User: The target is an HTH OST-type domain-containing protein from Panagrolaimus sp. JU765, possibly just one domain: MPPDDFEKIRRQVHTIVSTDANGMSLEDLLEDIKAMFGYDLPELAKDHGYTAVQLLEMMVDDVIVETNGDEYWIQAMVKQDTKHV

The starting binder is a nanobody: QVQLVESGGGLVQPGGSLRLSCAASGFTLSVNTVGWYRQAPGKQRELVARFGSGAPPAYADSVKGRFTISGDNAKNTVYLQMNSLKPEDTAVYYCNARRYDDDNPYKEEKYWGQGTQVTVSS

Modelled complex:
Amino acid sequence: MPPDDFEKIRRQVHTIVSTDANGMSLEDLLEDIKAMFGYDLPELAKDHGYTAVQLLEMMVDDVIVETNGDEYWIQAMVKQDTKHV
Amino acid sequence: QVQLVESGGGLVQPGGSLRLSCAASGFTLSVNTVGWYRQAPGKQRELVARFGSGAPPAYADSVKGRFTISGDNAKNTVYLQMNSLKPEDTAVYYCNARRYDDDNPYKEEKYWGQGTQVTVSS
């Protein structure tokens, strides 16, 4: 079950990630979310029974989560069929 | 030697404008993600603008419409144009550059400047 304000949260995540065409590390994304929007995504996710990665994976229209062993790389999803893309 | 240097801070009245500069030496800013952060005494560091190779820059809601981040590749410099300044914009402003290795994006380098003070007082 997604957190309250999940729609707002996923827009905020996409706003940060989309600034870099190649994506960004999970650590930098979490740091920037806290610095720009004021919340700790891991703690918000934990309060709803998720890890931060699990919550990001629920944002199927906004981000792609890639892994290399213990590391995660987050890329912005290309929006489908929108005229303002 | 790798270095980031901020400049352009100062004392300004509410409603005024300042342009901050972040000049890099020893590496190329245009291939990095650049952010402007600010921190006032007793407050958490805030990311106010983020700029990279992708879609339009990101801005914090508190500065959106008033601040503009931009780059000048010929000068290896990133700018923060700050308009309609308010007392709550008072802080030390830092630029930060992040570089990821082409072959191993999980190995990153982060560079911080020394900061430049912006004071907005009535």

Where do they meet?

Advisor: The nanobody covers the target's helical residues Thr15, Ser18, Thr19, Asp28, Glu31, Asp32, Ala35 and Met36, plus loop residue Asp20 and strand residue Trp73. Numbering is sequential along each chain, without an antibody scheme. All structures and binding effects here are computed predictions, not laboratory measurements.

User: What do the binder substitutions G54S and R98S do?

Advisor: Predicted affinity is far lower, and no reliable pose emerges. Gly54 only grazes the target, but Arg98 in CDR3 forms a salt bridge with target Asp32, which neutral serine cannot replace.

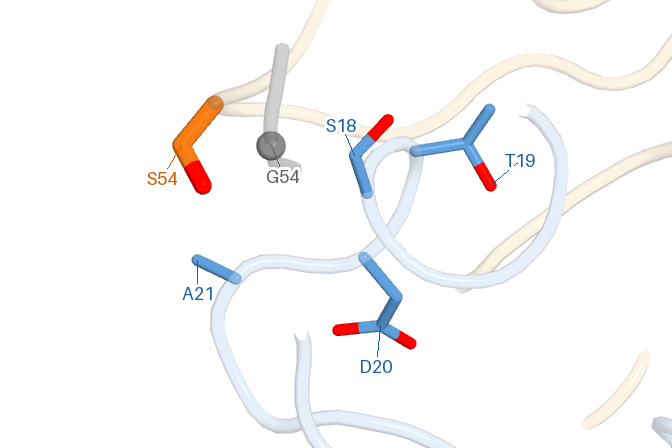
G54S overlaid on the earlier pose near target Ser18, Thr19 and Ala21, with the old side chain gray, the new orange and target residues blue. In every panel, a dashed line is a polar contact in that particular model; the text follows the consensus of the predictions, so the two can differ.

User: And A58D with E108I?

Advisor: The pair is computed to be highly unfavorable, leaving the pose uncertain. Isoleucine removes a negative charge near target Asp28, but aspartate puts one where CDR2's Ala58 nestles against target Thr15 and Met36, plausibly a poor environment for it.

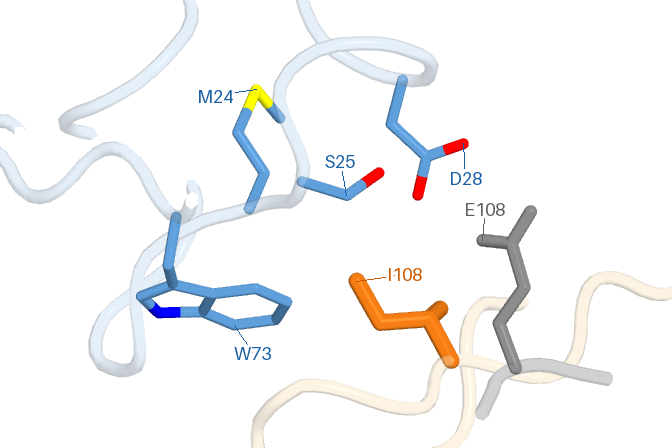
E108I near target Ser25, Asp28 and Trp73.

User: What about A58M, P105S and Y106D?

Advisor: This candidate is predicted to weaken binding greatly. Met58 reaches more of the target helix, but CDR3 positions 105 and 106 stop packing on target Trp73. Asp106 hydrogen-bonds to target Asn68 while sitting near like-charged Glu71.

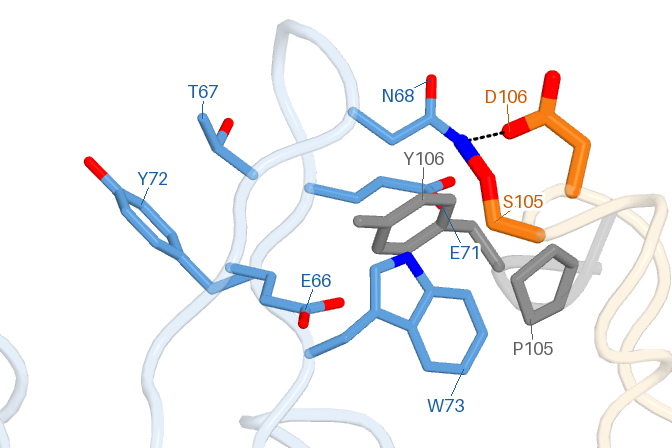
Y106D and P105S near target Asn68, Glu71 and Trp73.

User: A55I with R98Y?

Advisor: Predicted affinity falls sharply, with no dependable pose. Isoleucine adds bulk where Ala55 meets target Ser18, and tyrosine removes the charge that pairs with target Asp32.

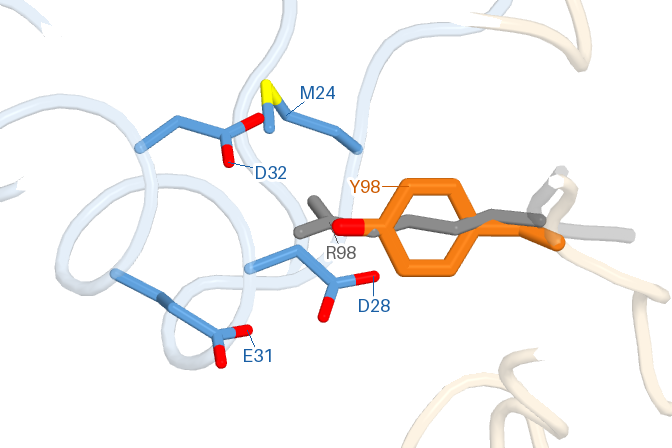
R98Y overlaid on the earlier pose near target Asp28, Glu31 and Asp32.

User: T33E with Y106F?

Advisor: These are computed to be very unfavorable, and the pose is unresolved. Thr33 in CDR1 hydrogen-bonds to target Asp20, which glutamate may repel. Phenylalanine keeps the ring that lies against target Trp73.

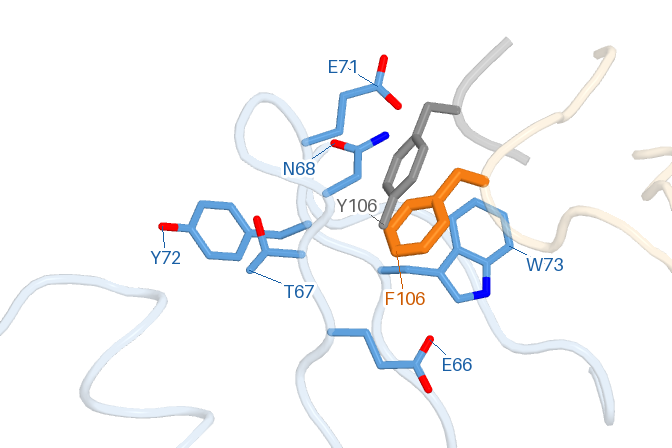
Y106F near target Asn68, Glu71 and Trp73.

User: Y59L with R98A?

Advisor: Predicted affinity is much lower, without a trustworthy pose. Tyr59 only brushes target Met36, so losing Arg98's salt bridge is the likelier cause.

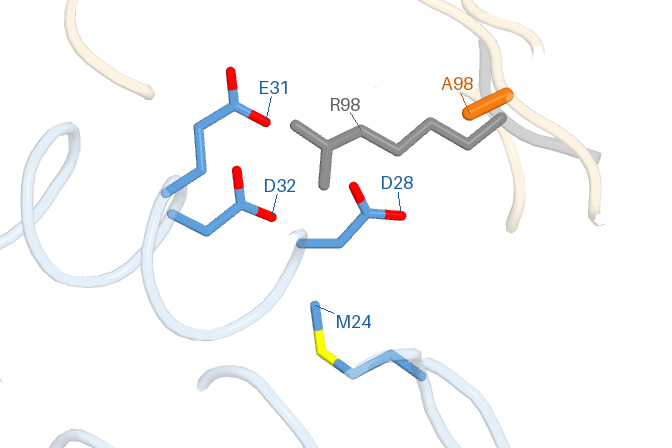
R98A overlaid on the earlier pose near target Asp28, Glu31 and Asp32.

User: P105L with Y106D?

Advisor: Predicted affinity is about unchanged, so the starting design remains the baseline. Asp106 gives up tyrosine's packing, while Leu105 maintains contact with target Trp73. The earlier Y106D candidate's drop therefore probably involves A58M or P105S.

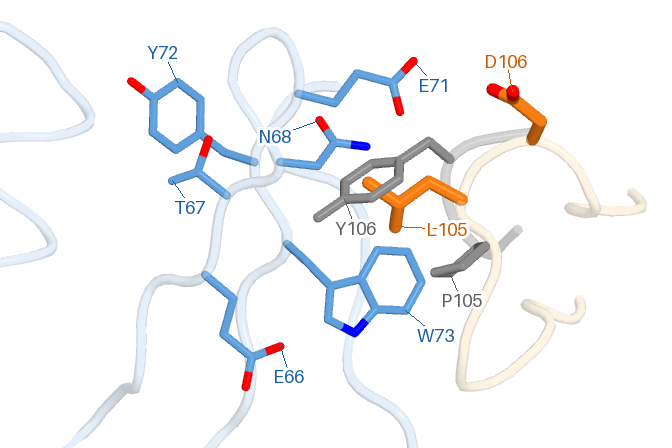
Y106D and P105L near target Glu71 and Trp73.

User: T33K with A58G?

Advisor: Together they are predicted to weaken binding substantially. Lys33 gains a salt bridge with target Asp20, but Gly58 lacks the methyl that rests on target Thr15 and Met36. That loss may outweigh the new charge pair.

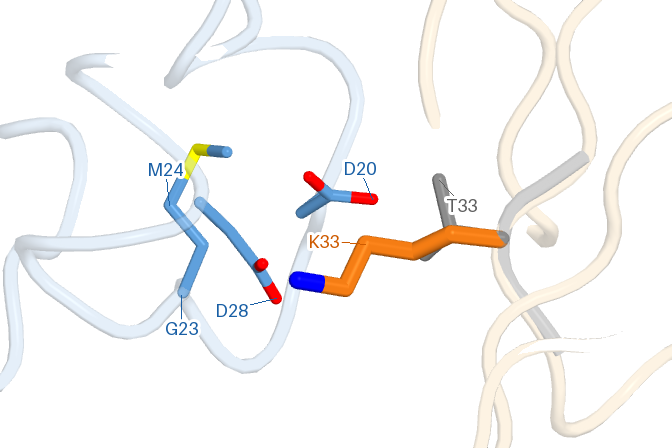
T33K near target Asp20 and Met24.

User: R50N with Y59L?

Advisor: The combination is computed to be strongly unfavorable, with no credible pose. Arg50 in CDR2 hydrogen-bonds to target Thr19 and pairs with Asp32. Short, neutral asparagine is unlikely to fill both roles.

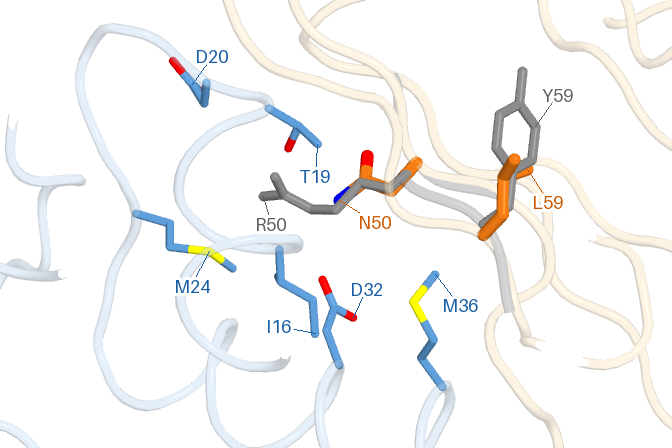
R50N and Y59L overlaid on the earlier pose near target Thr19, Asp32 and Met36.

User: A55E with Y100K?

Advisor: Predicted affinity is higher, making this the baseline. Glu55 preserves the backbone hydrogen bond to target Ser18. Lys100 loses tyrosine's hydrogen bond to target Asp28 but still lies against Trp73, and its charge may suit the acidic surroundings. Binder Asn104 and Glu108 gain hydrogen bonds to target Glu71 and Ser25, respectively.

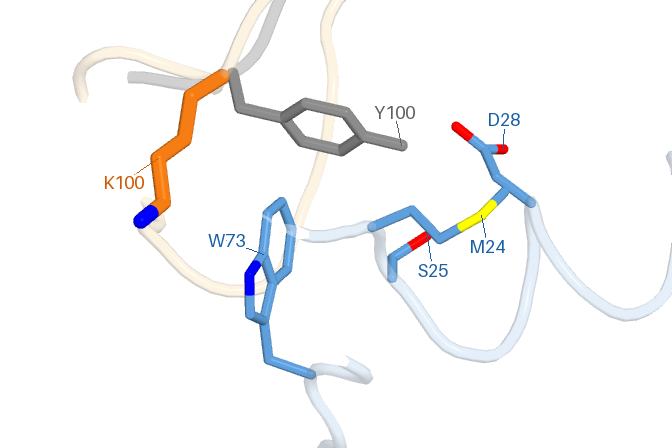
Y100K near target Asp28 and Trp73.

User: G52S, Y106R and E108S?

Advisor: These are predicted to strengthen binding, and the baseline takes up all three. Ser52 adds a side-chain hydrogen bond to target Thr19's backbone. Arg106 retains packing on target Trp73 and forms a salt bridge with Glu66. Ser108 gives up its bonds to target Ser25 but removes a like charge beside Asp28. Their individual contributions cannot be separated.

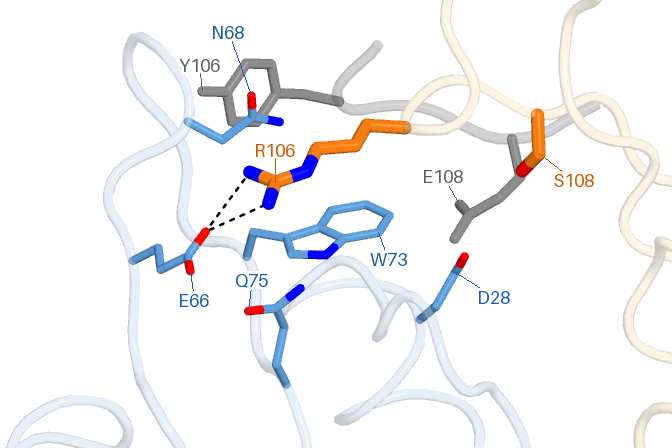
Y106R and E108S near target Asp28, Glu66 and Trp73, with the old binder overlaid on the new pose.

User: P56E with R98Y?

Advisor: Predicted affinity is far below the baseline's. Position 56 stays peripheral. Tyr98 hydrogen-bonds to target Asp32, apparently a poor exchange for arginine's salt bridges to Asp28 and Asp32.

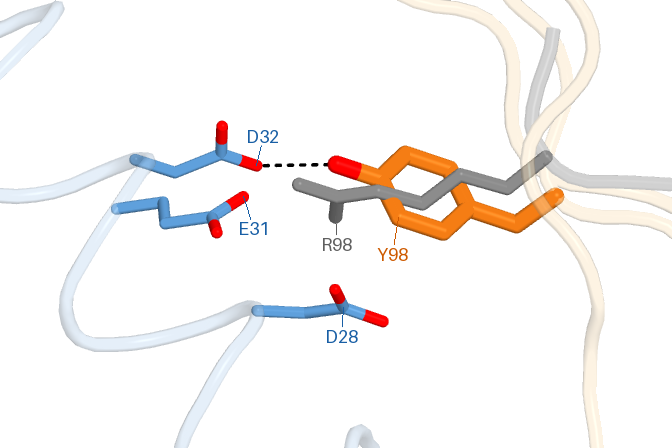
R98Y near target Asp28, Glu31 and Asp32.

User: P105S with R106I?

Advisor: This candidate is computed to be unfavorable. Position 105 makes little contact either way. Ile106 rests on target Glu71, abandoning the Glu66 salt bridge and Trp73 packing, and binder Lys100 loses the salt bridge it now makes with target Asp20.

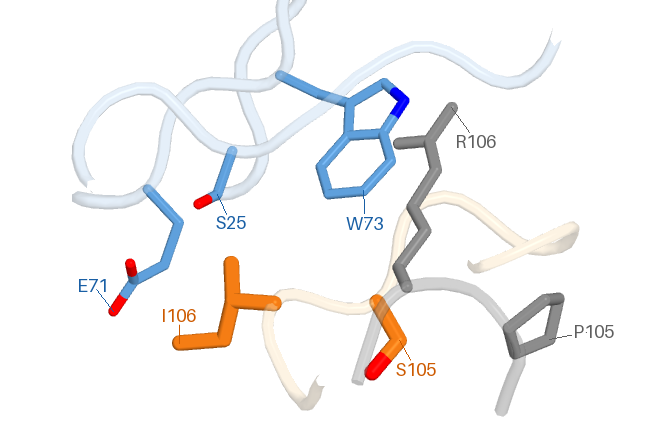
R106I and P105S near target Glu71 and Trp73, with the old binder overlaid on the new pose.

User: T33L with P57A?

Advisor: The computed effect is roughly neutral, and the baseline stands. Leu33 trades the hydrogen bond to target Asp20 for packing on Thr19, suggesting that bond is replaceable. Position 57 remains marginal.

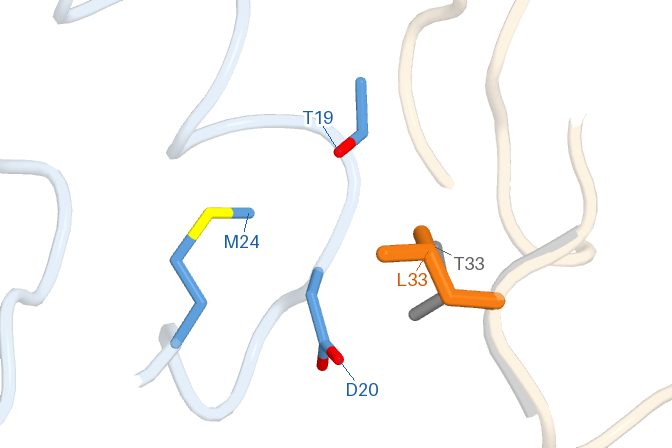
T33L near target Thr19 and Asp20.

User: P57V with R106K?

Advisor: They are predicted to weaken binding. Val57 hardly engages the target, and Lys106 keeps arginine's contacts with target Glu66 and Trp73, so local contacts do not explain the decline. Elsewhere, binder Ser52 loses its backbone bond to target Thr19, and binder Lys100 its salt bridge with Asp20.

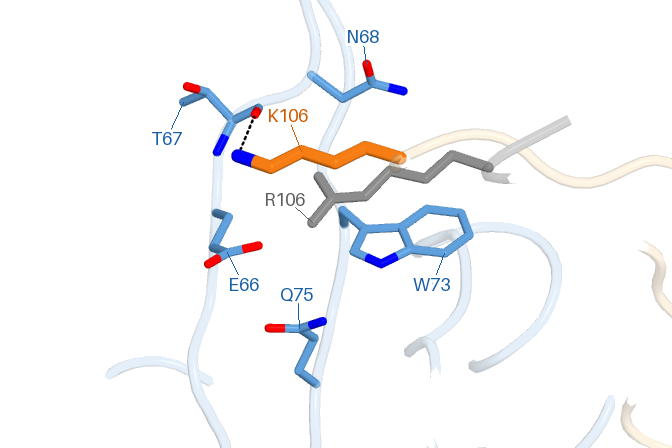
R106K near target Glu66, Asn68 and Trp73.

User: P56F, A58S and R98N?

Advisor: Predicted affinity is much lower. Phe56 adds little contact, Ser58 exchanges packing on target Met36 for a hydrogen bond to Thr19, and Asn98 forfeits the salt bridges to target Asp28 and Asp32.

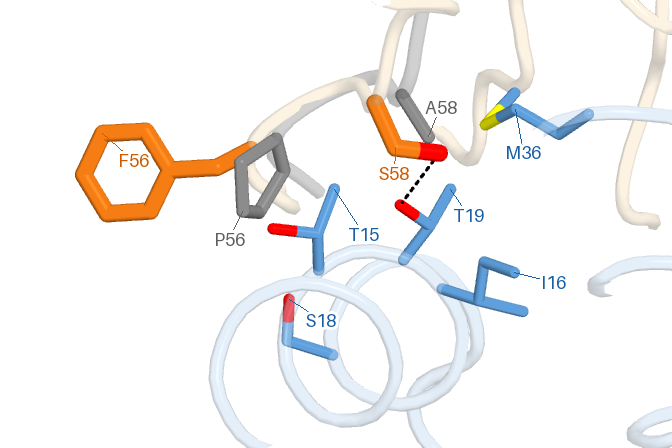
A58S and P56F near target Thr15, Thr19 and Met36.

User: R50Y with P105A?

Advisor: This pair is computed to be highly unfavorable and yields no convincing pose. Pro105 scarcely contacts the target, which points to the loss of Arg50's charge beside target Asp32.

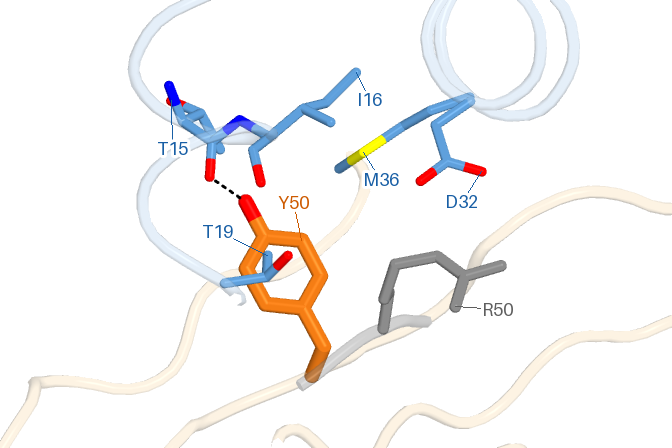
R50Y near target Thr19, Asp32 and Met36.

User: V31G with T33S?

Advisor: The candidate is computed to be favorable and becomes the baseline. Position 31 has no persistent target contact before or after, and Ser33 loses threonine's hydrogen bond to target Asp20. The contacts do not explain the gain.

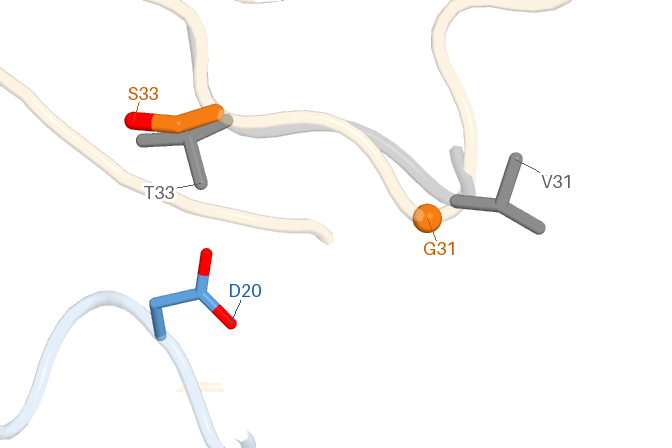
T33S and V31G with target Asp20.

User: F51T with R98H?

Advisor: Predicted affinity is lower. Position 51 only skims target Thr19 in both designs. His98 still lies against target Asp28 but, being shorter and mostly neutral, lacks arginine's salt bridges to Asp28, Glu31 and Asp32.

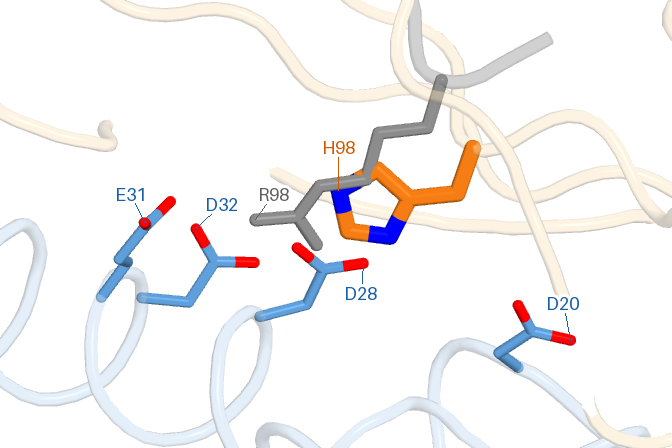
R98H near target Asp28, Glu31 and Asp32.

User: Which design comes out best overall?

Advisor: The one carrying V31G, T33S, G52S, A55E, Y100K, Y106R and E108S. Its predicted affinity is far higher than the starting design's, and its interface is modelled with confidence: QVQLVESGGGLVQPGGSLRLSCAASGFTLSGNSVGWYRQAPGKQRELVARFSSGEPPAYADSVKGRFTISGDNAKNTVYLQMNSLKPEDTAVYYCNARRKDDDNPRKSEKYWGQGTQVTVSS

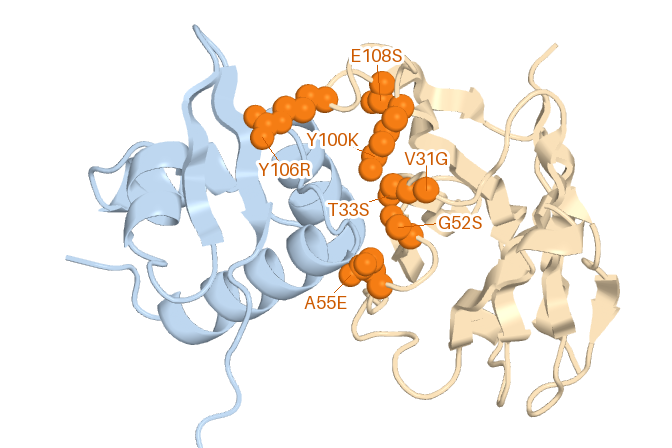
The final complex, with the target pale blue, the binder pale orange and side chains that differ from the start as orange spheres.

User: What does this target want from a binder?

Advisor: The predictions favor positive side chains facing its acidic surface. Binder Arg50 pairs with target Asp32, Arg98 with Asp28, Glu31 and Asp32, Lys110 with Asp28 and Glu31, and Lys100 with Asp20. Arg106 pairs with target Glu66 while lying against Trp73.

They also favor nonpolar packing around target Met36, supplied by framework Leu47 and small Ala58. Binder Ser52 hydrogen-bonds to target Thr19's backbone, Glu55 rests against Thr19 and Ala21, and neutral Ser108 avoids a like charge near Asp28.

The predictions argue against replacing Arg50, Arg98 or Ala58, or putting a charge at binder position 33. Every such candidate has lower predicted affinity, although each carries other substitutions too, so these preferences remain inferences.